# Fitting a minibinder to a greasy patch among acidic side chains

The target, an EF-hand domain-containing protein from Flavobacteriaceae, poses a mixed chemical problem. At the binding site, hydrophobic side chains lie among acidic residues and loops with exposed backbone. A binder has to cover the greasy surface without stranding the polar groups that it shields from water.

Target sequence: MNNPKAQKLIAKILDELNQVGIIANTLVADLKELRPFAVEEKRPVVAKALRLAYEHIEETFTFDIPIPEEEPIEVSEEDELEEETMEASETESEFDADQSMIYFINLIKDSDNKLNIEEIREYNEALQNYEF

Starting binder, a helical miniprotein of 93 residues: SKKRKKRREKIKEIVNKPMSFFLLVLKEKGNNISSEEDEELVKFIKFLIKETDSPEEKKELEKYLNDEELRKESFTELFKLMNKTSRKIVAAQ

Backbone model:
Amino acid sequence: MNNPKAQKLIAKILDELNQVGIIANTLVADLKELRPFAVEEKRPVVAKALRLAYEHIEETFTFDIPIPEEEPIEVSEEDELEEETMEASETESEFDADQSMIYFINLIKDSDNKLNIEEIREYNEALQNYEF
Amino acid sequence: SKKRKKRREKIKEIVNKPMSFFLLVLKEKGNNISSEEDEELVKFIKFLIKETDSPEEKKELEKYLNDEELRKESFTELFKLMNKTSRKIVAAQ
Repeated sequence: MNNPKAQKLIAKILDELNQVGIIANTLVADLKELRPFAVEEKRPVVAKALRLAYEHIEETFTFDIPIPEEEPIEVSEEDELEEETMEASETESEFDADQSMIYFINLIKDSDNKLNIEEIREYNEALQNYEF
Repeated sequence: SKKRKKRREKIKEIVNKPMSFFLLVLKEKGNNISSEEDEELVKFIKFLIKETDSPEEKKELEKYLNDEELRKESFTELFKLMNKTSRKIVAAQ
């Protein structure tokens, strides 16, 4: 995202996440403040991601979505059962929700990067499919 | 059920207020906690000990409950523990 006000808000969010982790009330408020900038910049994938994220945090007080890069799916054509096992372990609390949130915000920070947009789409799918 | 949803929303409110307040204290004053702020901190630690299902978090919180100097010298670490515990309590509803 390119707006200077949005970049300043992103920096604030990242500073808080790195210092203390996810604080549900303040992070939800900051994500709600950030979303209009994504809409103004005509970034529908980012705007959707921000909404799905703060709705998830409002309900769960965490961010129970693992970083997409932890699952190299390229070799899974013959190992469908292992994919199901990997999905089951994603629902466990072994991963760090704070690090996943930081990674998510860093993707949004550089939203002109097409690879980042693809990872944001993966987050959107996981968020939409999340069972509360 | 309506009862479970109302309980979860009540727990969220009980957690949100102290967490927002102590985040502000941390940002403005760092570890320089007043006696009045410490009284509120002890009340919240007692609430978290009562509500948590985690033996590890309960044990850690009790260390802070019993040691005023530790609460003040390690306020950032205590804040992170309170936040992690609060998130688990809400998620368990």

Every structure and binding effect described here is computed rather than measured. Each trial alters the best design so far, called the reference, and is compared with it. Changes are always in the binder, which meets the target through its helices 1 and 5.

## Helix 5 and the charged contacts of helix 1

Trial 1 puts asparagine in place of Thr76 and valine in place of Thr85. Applied to this binder, the pair is predicted to be detrimental to binding. Neither threonine has a steady contact with the target. Asn76 only grazes the target's Gln19 and Val20, and Val85 makes no lasting contact, so the interface offers little explanation. Both changes are dropped.

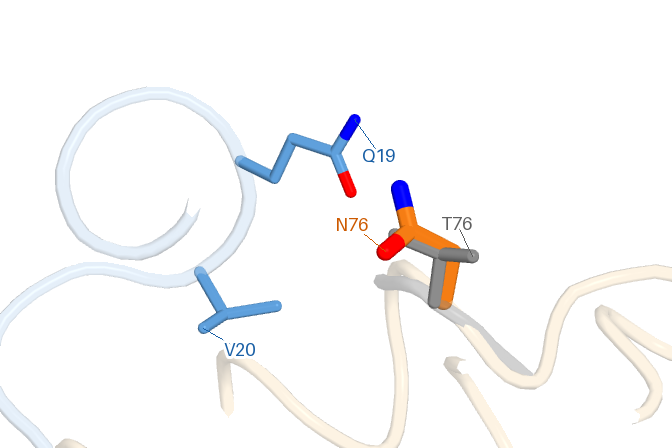
Asparagine in place of Thr76 near the target's Gln19 and Val20, with the old side chain in gray, the new one in orange and target residues in blue. These views use one predicted model apiece and draw its polar contacts as dashes; the discussion ignores those that don't recur across predictions.

Trial 2 tries leucine in place of Lys27 and valine in place of Asn83. This binder is predicted to underperform the reference by a wide margin, and no reliable bound arrangement emerges. In the reference, Lys27 forms a salt bridge with the target's Glu16, while Asn83 hydrogen-bonds to the backbone of the target's Ile22 and rests against its Ile23. Hydrocarbon side chains can supply neither polar interaction, which may explain the result. The pair is discarded.

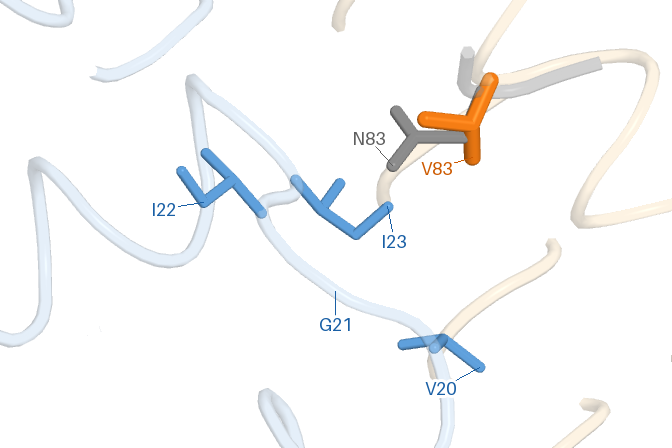
Valine in place of Asn83, shown with target residues Val20 through Ile23.

Trial 3 has alanine in place of Arg8 and asparagine in place of Arg87. The variant should bind far less tightly than the reference, and its placement on the target is uncertain. Arg8 normally pairs with the target's Glu59. Arg87 lies against the target's Phe61 and hydrogen-bonds to its backbone, while also bonding to Thr62 and forming a salt bridge with Asp98 on the target. The replacements lack both reach and charge, a likely handicap on an acidic surface, and both arginines stay.

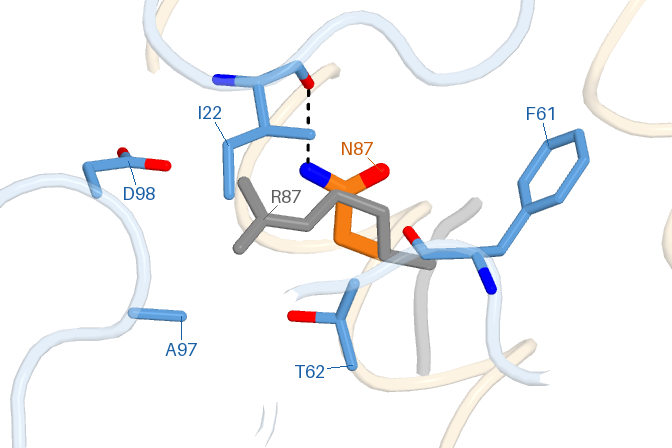
Asparagine in place of Arg87, with the target's Ile22, Phe61, Thr62 and Asp98.

Trial 4 introduces leucine in place of Lys80. Carrying this change, the modelled complex appears more stable than the reference. Both side chains pack against the target's Val20. Leucine plausibly suits that hydrophobic neighbor in this design because it covers it without bringing a charge along, although the contact itself is unchanged. The Leu80 binder becomes the reference.

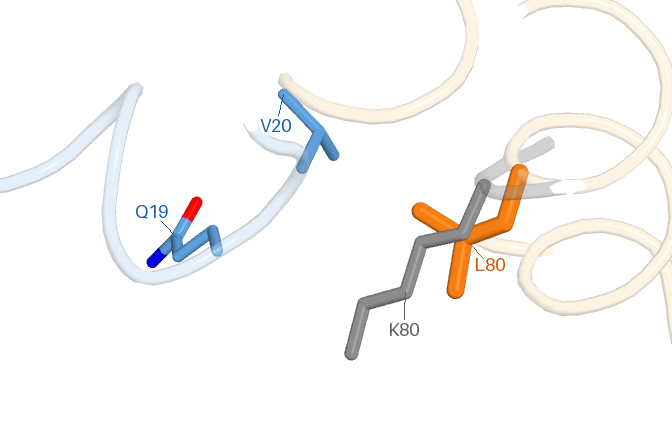
Leucine in place of Lys80, beside the target's Gln19 and Val20.

## Around the target's Phe61 and its Val20 to Ile23 stretch

Trial 5 combines phenylalanine in place of Val15 with lysine in place of Glu68. Together they are predicted to be strongly detrimental, leaving no trustworthy model of the complex. Val15 packs against the target's Phe61 in the reference, whereas Glu68, in helix 4, has no steady target contact. The larger ring might crowd the interface, or the charge reversal might disturb the binder itself. The trial cannot distinguish these, and neither change is kept.

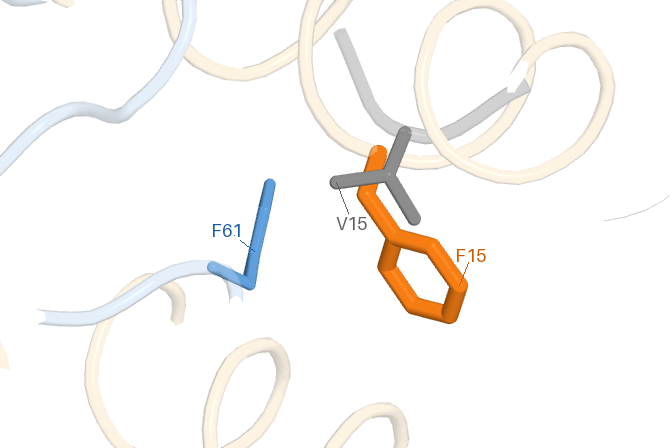
Phenylalanine in place of Val15, with the target's Phe61.

Trial 6 pairs phenylalanine in place of Val15 with lysine in place of Leu80. The binder is expected to fall far short of the reference. Phe15 only brushes the target's Phe61, where valine packed, while Lys80 still rests on the target's Val20. Elsewhere, Met19 leaves the target's Ile23 and Arg87 loses its bond to the target's Phe61 backbone. An unfavorable approach of Glu9 to the target's Glu59 also disappears, but the losses suggest a poorer fit overall. The reference stands.

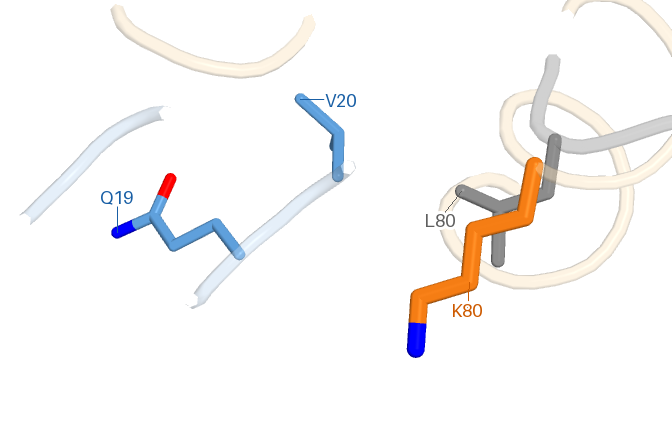
Lysine in place of Leu80, near the target's Gln19 and Val20.

Trial 7 tests serine in place of Asn83. This variant should bind much more weakly than the reference. Asparagine's hydrogen bond to the target's Ile22 backbone and its packing on the target's Ile23 both dwindle to a faint touch. Serine is polar too, but is probably too short to reach. Since valine here also belonged to a poorly scoring variant, the position seems to need both length and a hydrogen-bonding group. Asn83 stays.

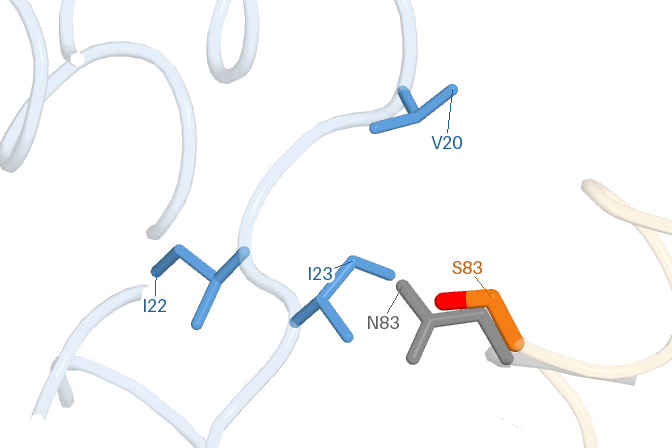
Serine in place of Asn83, with the target's Val20, Ile22 and Ile23.

Trial 8 brings phenylalanine in place of Val15 and methionine in place of Phe79. With both, the computed complex appears more stable than the reference. Phe15 has no steady target contact, and Met79 keeps the packing on the target's Val20 but gives up that on its Ile23. Along helix 1, Asn16 gains a hydrogen bond to the target's Ala24 backbone and Ser20 gains one to the target's Thr26. Lys27 switches from the target's Glu16 to its Asp15. The binder's Lys12 loses its salt bridge to the target's Glu59, and Glu9 is no longer close to that like charge. Flexible methionine may let the helices settle differently. Both changes enter the reference.

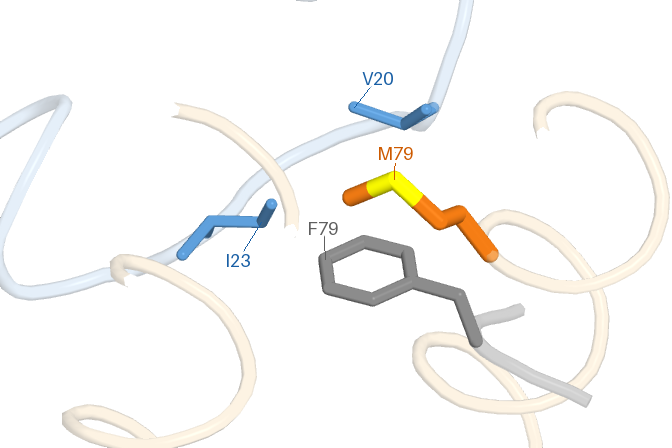
Methionine in place of Phe79, with the target's Val20 and Ile23.

Trial 9 returns to lysine in place of Leu80. In this setting the change is predicted to be neutral for binding. Lysine's hydrocarbon stem packs on the target's Val20, as leucine does, and also on its Gln19, while Arg87 gains a hydrogen bond to the target's Thr62. Leucine is retained, but its advantage evidently depends on the surrounding design. This variant differs from that of trial 6 only by Met79, which indirectly supports methionine when Phe15 is present.

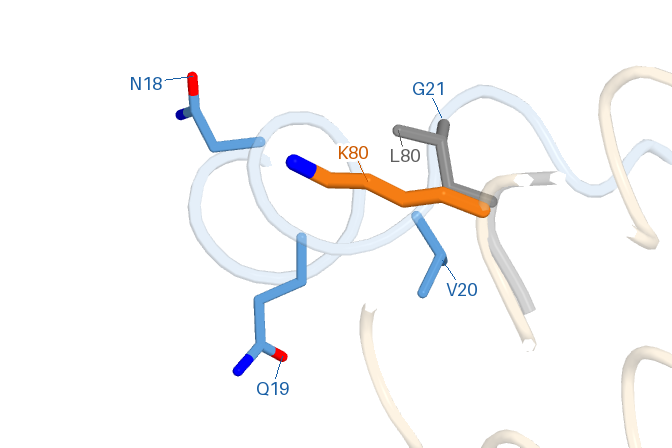
Lysine in place of Leu80, shown with target residues Asn18 through Gly21.

## The polar rim of the site

Trial 10 uses tyrosine in place of Arg8 and isoleucine in place of Arg87. The binder is predicted to trail the reference badly. Arg8 had packed on the target's Glu59 and Phe61 and formed a salt bridge with the former, but tyrosine scarcely reaches that Phe61. Ile87 loses the bridge to the target's Asp98 and only skims its Ile22, Phe61 and Thr62. The new side chains seem to give up charge pairing without earning real packing, and both are rejected.

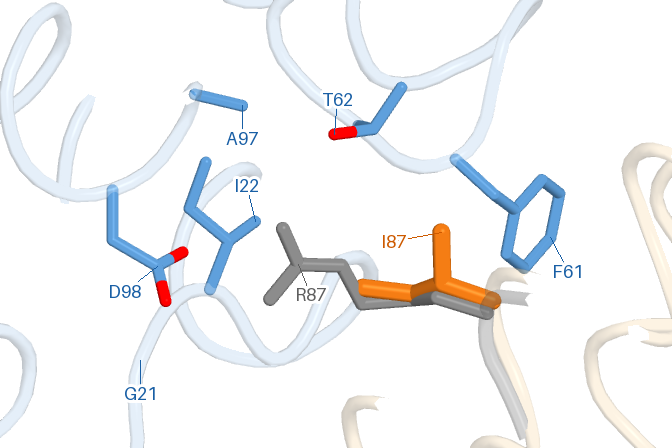
Isoleucine in place of Arg87, with the target's Ile22, Phe61, Thr62 and Asp98.

Trial 11 has isoleucine in place of Val25 and valine in place of Thr76. The variant should bind about as well as the reference. Position 25 makes no steady target contact with either residue. Thr76 now packs on the target's Gln19, and the similarly shaped valine does likewise, suggesting that the hydroxyl is dispensable. Lys27 regains its bridge to the target's Glu16, while Ser20 loses a bond to the target's Asn25. The reference is unchanged.

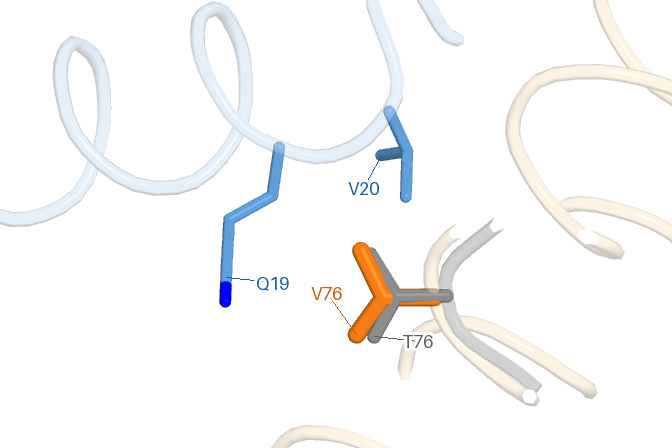
Valine in place of Thr76, beside the target's Gln19 and Val20.

Trial 12 puts histidine in place of both Asn16 and Lys27. Carrying these, the predicted complex appears less stable than the reference. His16 packs on the target's Ala24, Asn25 and Phe61 but lacks asparagine's hydrogen bond to that Ala24 backbone. His27, shorter than lysine and mostly uncharged, loses the salt bridge to the target's Asp15 and makes only glancing contact with its Lys12 and Glu16. Either loss could be responsible, and the pair is set aside.

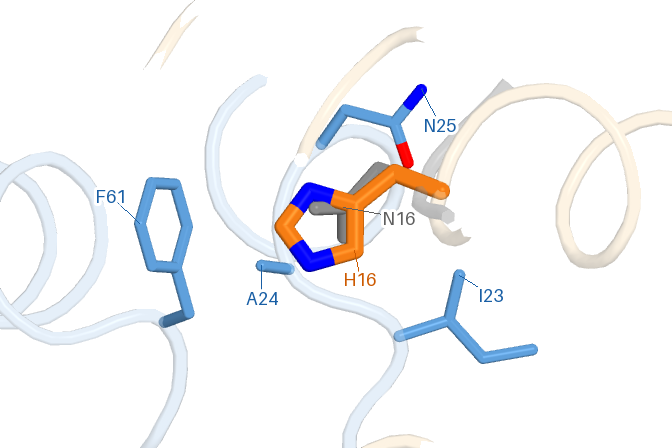
Histidine in place of Asn16, with the target's Ile23, Ala24, Asn25 and Phe61.

Trial 13 tries glutamine in place of Arg87. On its own, this change is predicted to be detrimental to binding. Glutamine finds a hydrogen bond to the target's Ile22 backbone, and Lys27 pairs with the target's Glu16, but the salt bridge to the target's Asp98 is gone. Taken with the asparagine and isoleucine variants, this suggests that a long, positive side chain is what the position needs. Arg87 remains.

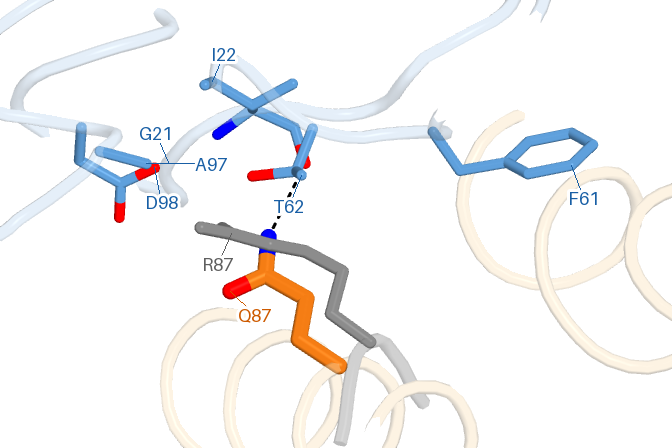
Glutamine in place of Arg87, with the target's Ile22, Phe61, Thr62 and Asp98.

Trial 14 places glutamine at the position of Leu80. The binder is expected to roughly match the reference. Packing on the target's Val20 gives way to a hydrogen bond with its Gln19 backbone. Meanwhile Asn16, Ser20 and Thr76 lose contacts with the target's Ala24, Asn25 and Gln19, respectively. Position 80 appears tolerant in this background, and leucine is kept.

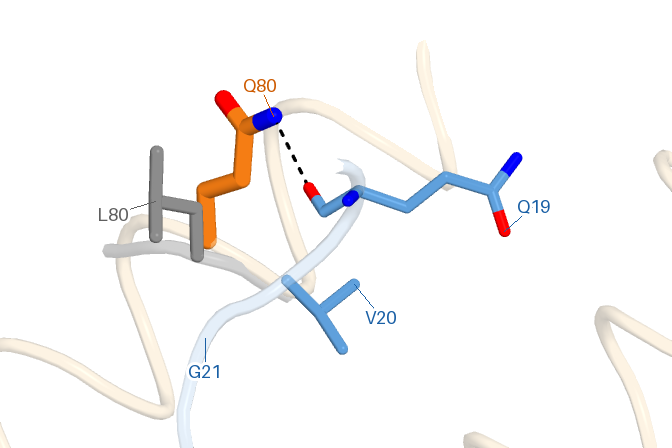
Glutamine in place of Leu80, with the target's Gln19, Val20 and Gly21.

## The binding face of helix 1

Trial 15 introduces phenylalanine in place of Ile11 and threonine in place of Ser20. The variant should bind more tightly than the reference. Ile11 packed on the target's Phe61, yet Phe11 has no steady target contact. Ser20 hydrogen-bonded to the target's Asn25 and Thr26, which Thr20 merely grazes, along with its Ile23. Arg87 gains packing on the target's Thr62, and Asn16 loses its bond to the target's Ala24. Lys27 trades the target's Asp15 for its Glu16, coming near the like charge of the target's Lys12. These contacts do not explain the gain, and neither change can be credited alone. Both join the reference.

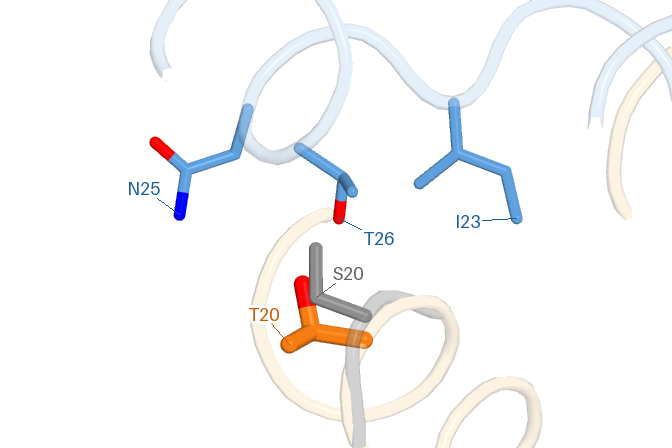
Threonine in place of Ser20, with the target's Ile23, Asn25 and Thr26.

Trial 16 combines glutamate in place of Arg8 with valine in place of Phe15. With these, the modelled complex appears less stable than the reference. Arginine and glutamate alike only brush the target's Glu59. Phe15 now packs on the target's Phe61, as does valine, but Arg87 loses its packing on the target's Thr62. A negative charge near an acidic surface or a smaller side chain at position 15 could each contribute. Neither change is adopted.

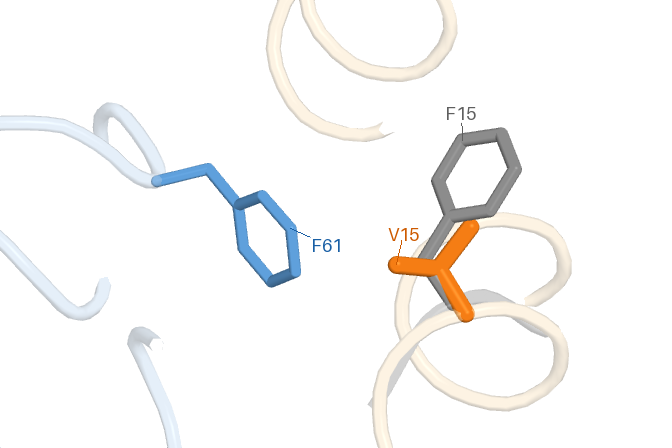
Valine in place of Phe15, with the target's Phe61.

## The assembled interface

The best design comes from trial 15 and carries Phe11, Phe15, Thr20, Met79 and Leu80. It is predicted to bind far better than the starting binder, with a confidently modelled interface.

Final binder: SKKRKKRREKFKEIFNKPMTFFLLVLKEKGNNISSEEDEELVKFIKFLIKETDSPEEKKELEKYLNDEELRKESFTELMLLMNKTSRKIVAAQ

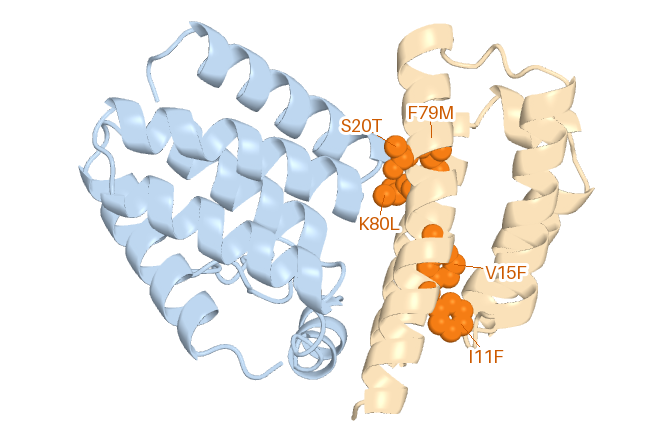
The whole final complex, with the target in pale blue, the binder in pale orange and side chains that differ from the start as orange spheres.

The predictions favor hydrophobic cover for the target's greasy residues. The binder's Met79 and Leu80 rest on the target's Val20, Met19 and Leu23 on its Ile23, and Phe15 and Val90 on its Phe61. Extra bulk is not automatically useful, since Phe15 fares well only in designs that also have Met79. Position 80 accepts lysine or glutamine in that setting, and position 76 appears to accept valine.

They also favor polar side chains long enough to reach the target's backbone and acids. The clearest cases are Asn83, which bonds to the backbone of the target's Val20 and Ile22, and Arg87, which bonds to its Ile22 backbone and pairs with its Asp98. The binder's Lys12 reaches the backbone of the target's Glu58 and Glu59, Asn16 reaches that of its Asn25, and Lys27 pairs with its Glu16. Support for Arg8, Asn16 and Lys27 comes only from paired changes, and the binder's Lys12 is never varied. On these predictions, a designer should avoid shortening Asn83, neutralizing Arg87, or trading the positive charges facing this acidic rim for hydrophobic or negative side chains.